Side-chain edits in a nanobody against a Burkholderia PDZ protein

The target was a PDZ domain-containing protein from Burkholderia.

Target sequence: VVPAATATRAAPAMHTAAAPVGTATATRTAARPPQHGDRLGLTMHPLTDDERRSTGLPVGMMVDAVRGPAARAGIEPGDVVLELNETLLESPADVPALEANGGDVIAVLIQRNHARRFVSVRVR

Starting nanobody, numbered sequentially along its chain: QLQLVESGGGLVQAGGSLRLSCTASGSVYYMGWFRQGPGKEREFVAVINVRGGSTYYVDSVKGRFTISRDNAKNTLYLQMNSLKSEDTAVYYCAADDGSSLYFDYWGKGTRVTVSS

The two are predicted to dock like this:
């Protein structure tokens, strides 16, 4: 419905690899915008209600997978990321801007085993 | 023994404003507000990172409530504007002293009643 599109953006969900016009669509050769922590190497999701209950945290990003800089820095699946450079994360969408404004090293605050830990992640 | 003492609760008409205060007796890393309405479970309202001032709010209060802190007095505030009847609750101050990531310390609460 048009109202769903009234949020300034075309709805994100309509296009699939069903390849009508195209292969160009399938190519979406425009690289997917950087996903949560692509430069950092983190794949994360916002804490679910169950995860908020089990961790006791009202907000945070659960780490699903780790590669590259984050992996080298010692971040692991199951960690909860609370902050990047002292900024609380509300959603995965916040990460690209925080990465872009950070320097070569990003300070990541995580929870692991009921303890807080800062991890320095070199992205360059 | 970190202690948290809330104040500022009261009766206010819908559309009105109220400011809650919470004084902490020791070092804190996160401070925040939770609330429990009649017959409901305690729910998160807002949090502030004391050091950097970064804040986060539950969606239902965004734009109406502002969390802030006076570092010299070790005092947390919650400015509540445009109050609605659904904001009626006991409001609890909570804190994390930096030794864990849980809100381990809780005040006794201050009652806010919003009448229509």

All structures and outcomes here were predicted by computation, and none was checked in the laboratory.

The first mutant carried L101I. In the starting design, the initial incumbent, L101 lay against the target's L82, Q111, A115 and R116. The edit was predicted to be tolerated but brought no gain, so leucine stayed. The isoleucine only grazed target H114, and the binder shifted so that its Y102 left target G56 for L57, P58 and R116. Those contacts may have offset the lost packing.

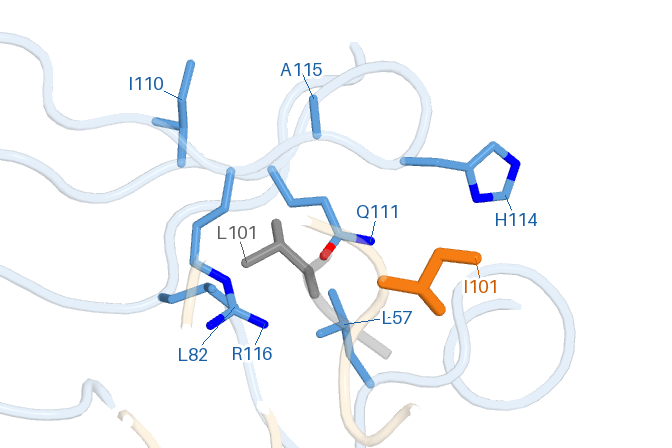
L101I, with the old side chain in gray, the new one in orange, and target residues including L82, Q111, H114 and R116 in blue. Dashes in these pictures mark polar contacts in a single prediction; the text follows the consensus of the predictions, so the two can differ.

Y29N replaced a binder tyrosine that hydrogen-bonded to target E83 and rested on L109. This mutant scored far below the incumbent and could not be placed reliably on the target. Asparagine can form hydrogen bonds, but it was probably too short and polar to cover the leucine as a ring did.

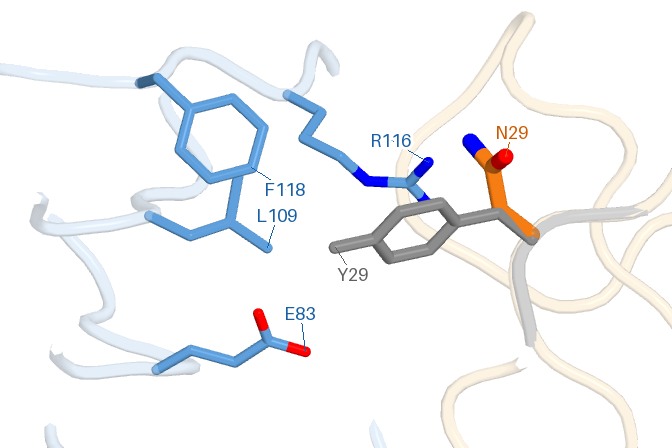
Y29N laid onto the incumbent's pose, near target E83, L109, R116 and F118.

The binder's D96 formed a salt bridge with target R116, and D96E lengthened it by one methylene group. The edit was predicted to be severely damaging, and no dependable binding arrangement emerged. Since the charge was unchanged, the position of the carboxylate presumably mattered.

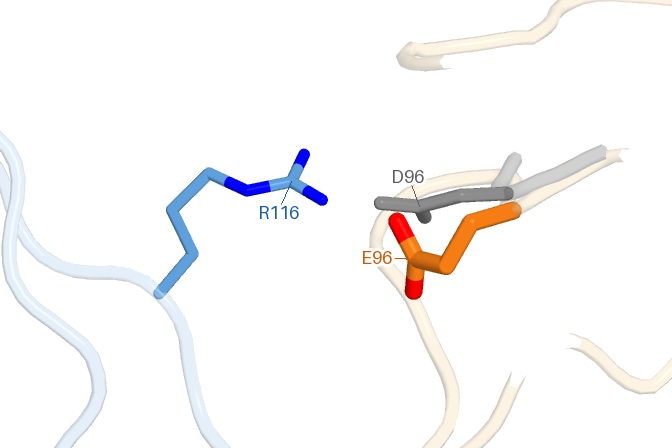
D96E laid onto the incumbent's pose, beside target R116.

S54T added a methyl group to a binder serine that sat against target T87 and L88 and hydrogen-bonded to the L88 backbone. The mutant scored far below the incumbent, with its placement uncertain. So close an approach to the target's main chain may have left no room for a branched residue.

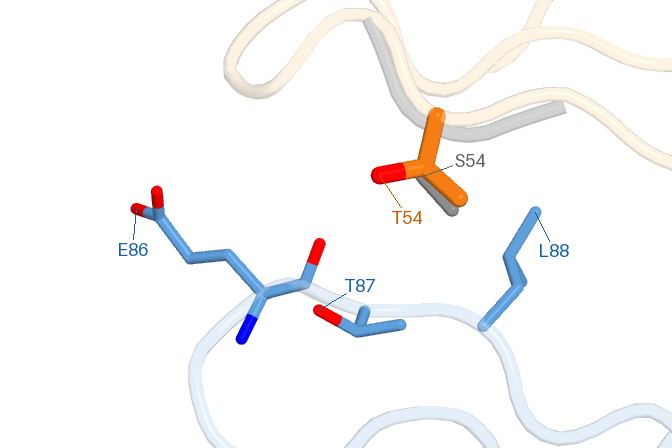
S54T laid onto the incumbent's pose, with target E86, T87 and L88.

In F103S, serine took the place of a binder phenylalanine that leaned on target P58. The change was predicted to be highly damaging and gave no trustworthy complex. Aromatic rings pair well with proline, and serine probably offered too little nonpolar surface.

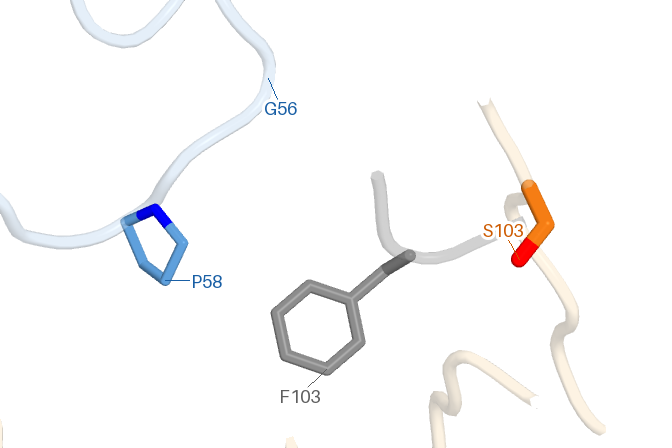
F103S superimposed on the incumbent's pose, near target G56 and P58.

The next mutant combined G98A and Y102N. The binder's G98 had only brushed target R116, while Y102 lay against T55, G56 and H114 and hydrogen-bonded to that histidine. Together the edits scored below the incumbent, and the new contacts could not be established. Either the loss of the ring or reduced backbone freedom at position 98 could have been responsible.

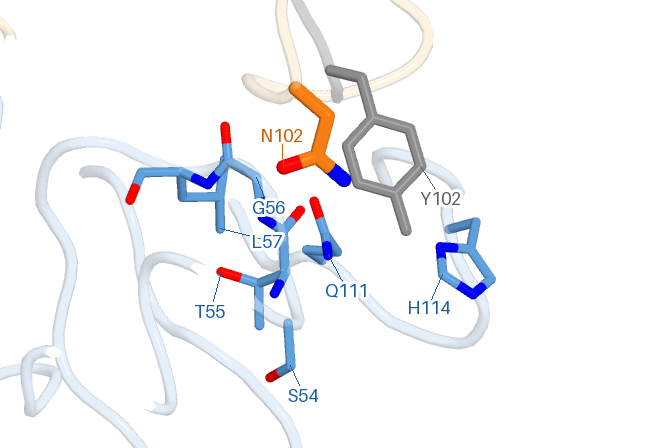
Y102N superimposed on the incumbent's pose, among target T55, G56, L57 and H114.

L101D put an aspartate where the binder's leucine met target L82, Q111, A115 and R116. This was predicted to be damaging, and the mutant had no well-defined position on the target. Given that isoleucine had been accepted, the site seemed to prefer a nonpolar side chain, despite the arginine nearby.

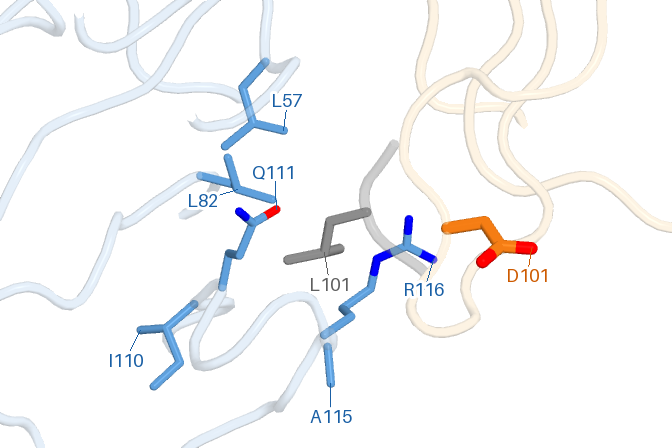
L101D laid onto the incumbent's pose, with target L82, Q111, A115 and R116.

S100G removed the side chain of a binder serine whose backbone hydrogen-bonded to target R116. The mutant scored above the starting design and became the incumbent. G100 made only glancing contact with target H114 and R116, while the binder's Y102 gained packing against L57. The hydrogen bond was evidently dispensable, and glycine's flexibility may have let the loop settle more comfortably.

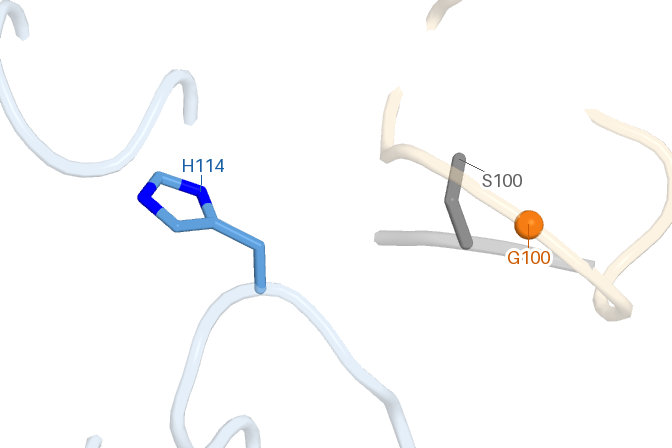
S100G beside target H114.

With G100 carried forward, Y29D replaced the tyrosine that bonded to target E83 and covered L109. The edit was predicted to be strongly damaging, leaving the binding geometry unresolved. Like asparagine, aspartate lacked the ring, and its charge may also have been repelled by E83.

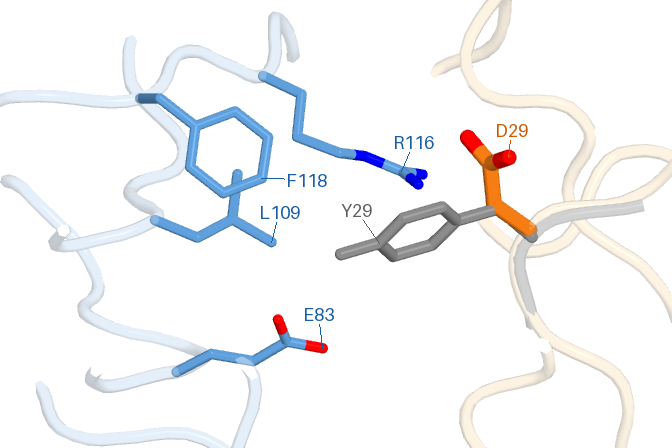
Y29D superimposed on the incumbent's pose, near target E83, L109, R116 and F118.

S54M exchanged the binder serine that touched target L88 and bonded to its backbone for a long, flexible side chain. It scored far below the incumbent and yielded no reliable complex. Methionine had no hydroxyl to keep the bond and was probably too bulky as well.

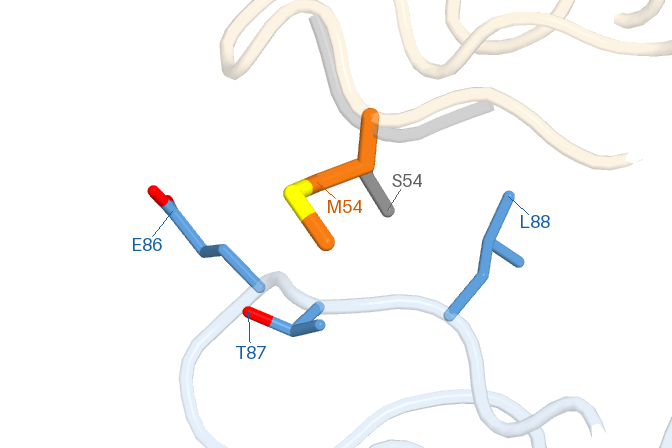
S54M laid onto the incumbent's pose, with target E86, T87 and L88.

Y29F and Y102P were made together. In the incumbent, Y29 still engaged target E83 and L109, while Y102 rested on L57 and P58. The pair was predicted to be advantageous, and both edits were kept. In a shifted pose, F29 retained the contact with L109 without the hydrogen bond, and P102 lay against target G56 and L57. This suggested that the ring mattered more than the hydroxyl at position 29. Proline may also have stiffened its loop usefully, but neither edit was tried alone, so the credit could not be divided.

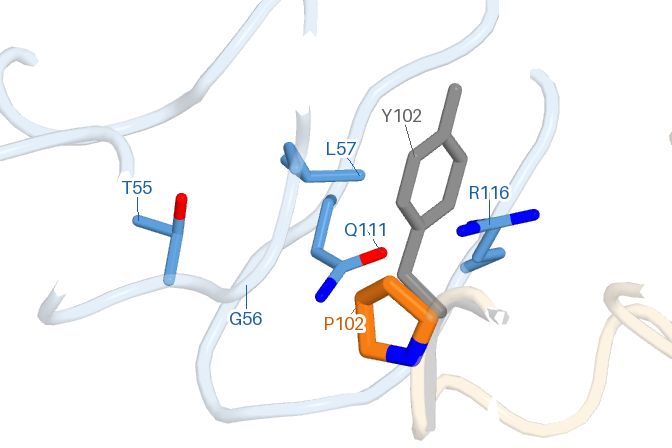
Y102P, with the old binder laid onto the new pose, near target T55, G56 and L57.

G100E introduced a glutamate where the binder's glycine skimmed target H114 and R116. The mutant scored below the incumbent. The pose moved, and E100 only grazed H114, forming no salt bridge with R116. It probably gave up glycine's backbone freedom for little in return.

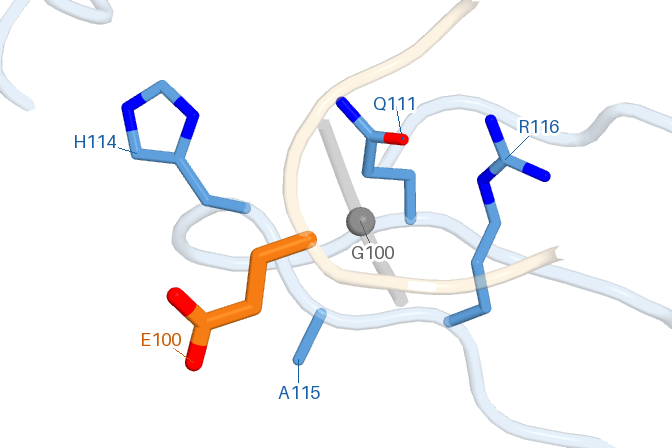
G100E with target Q111, H114, A115 and R116.

S54D placed a charge at the binder serine that nestled against target T87 and L88 and bonded to the L88 backbone. The edit was predicted to be very damaging, and no credible placement was found. With threonine, methionine and aspartate all scoring poorly, the likeliest reading was that this spot needed both small size and a hydroxyl.

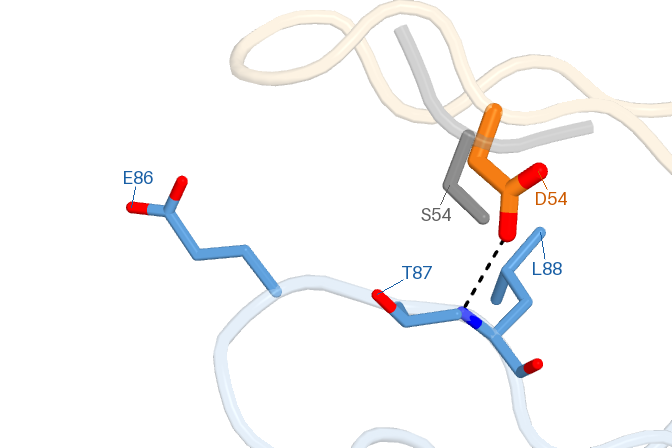
S54D with target E86, T87 and L88.

Another mutant paired N49L with F103N. The binder's N49 had hydrogen-bonded to target E83 and the backbone of E86, and F103 had covered P58. This combination scored far below the incumbent, and its contacts remained uncertain. One edit removed hydrogen-bonding groups and the other a ring, so either could have done the harm, although F103S suggested that losing the ring might suffice.

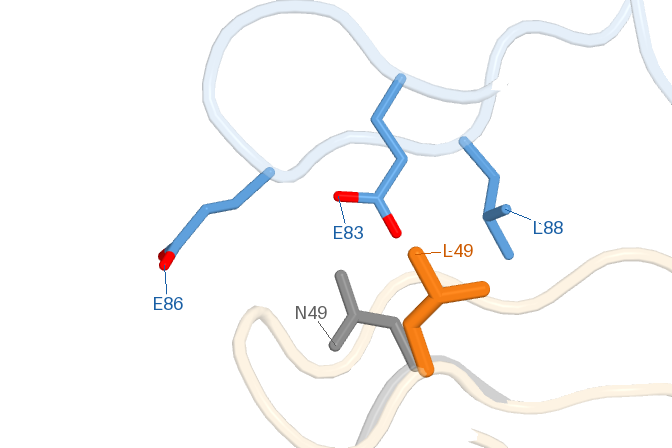
N49L superimposed on the incumbent's pose, near target E83, E86 and L88.

Y56R substituted arginine for a binder tyrosine that lay on target V59 and E90. Scoring above the incumbent, this mutant took its place. The pose shifted, and R56 formed a salt bridge with target D94, hydrogen-bonded to the L88 backbone and ran alongside L88 and E90. The binder's N49 also gained contact with L88. A long, positively charged hydrogen-bond donor appeared to suit this acidic patch better than tyrosine.

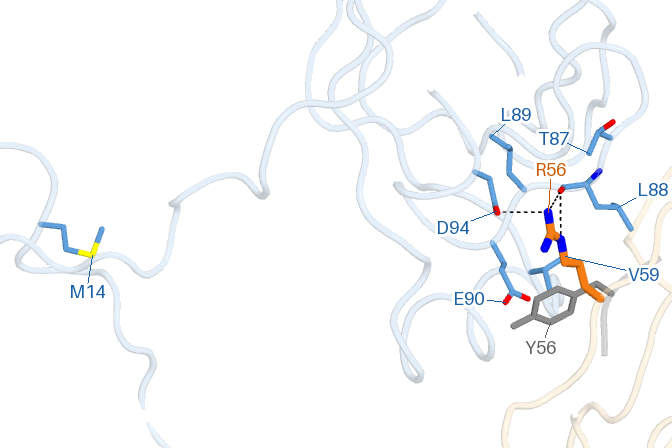
Y56R among target V59, L88, E90 and D94.

Y30E altered a binder tyrosine that hydrogen-bonded to target E83 and pressed against both E83 and L88. It was predicted to be severely damaging. E30 brought its negative charge close to E83, and the likely repulsion, together with the lost ring, apparently outweighed two gains elsewhere: packing of the binder's R51 against target E86, and a salt bridge from R56 to target E90.

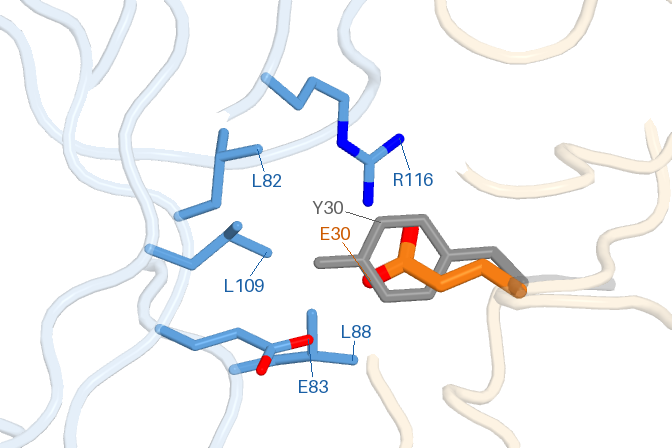
Y30E with target L82, E83, L88, L109 and R116.

The best design of the series carried Y29F, Y56R, S100G and Y102P, and it scored far above the starting nanobody.

Its sequence: QLQLVESGGGLVQAGGSLRLSCTASGSVFYMGWFRQGPGKEREFVAVINVRGGSTRYVDSVKGRFTISRDNAKNTLYLQMNSLKSEDTAVYYCAADDGSGLPFDYWGKGTRVTVSS

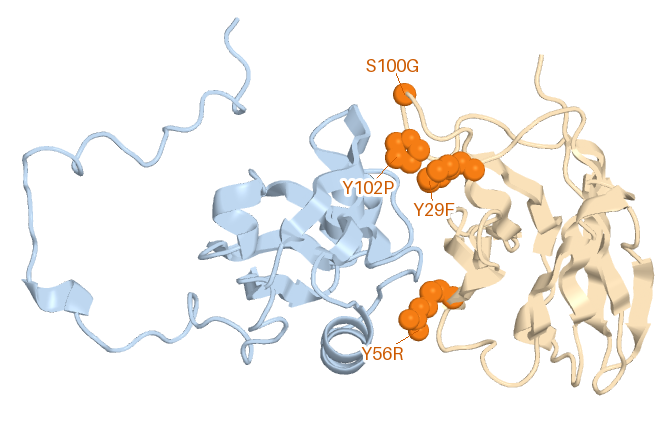
The whole final complex, with the target in pale blue, the binder in pale orange, and the side chains that differ from the start as orange spheres.

The predictions favored a binder that met the target's acidic residues with hydrogen-bond donors and positive charge. In the best design, Y30 and N49 bonded to target E83, while R51 paired with target E83 and E86, R56 with D94, and K62 with E90, although the binder's acidic D59 also lay near E90. Serine was the preferred residue at binder position 54, against the target's L88 backbone, and aspartate was preferred to glutamate at 96, opposite target R116.

For the nonpolar surfaces, the predictions favored aromatic rings at binder position 29, against target L109, R116 and F118, and at 103, where F103 joined the binder's F34 and F44 around target P58. The loop did best with glycine at 100 and an aliphatic residue at 101, with proline at 102 supported only in company with F29. The changes to avoid were acidic side chains near target E83 or at binder positions 100 and 101, small polar replacements for the rings at 29 and 103, and added bulk at 54.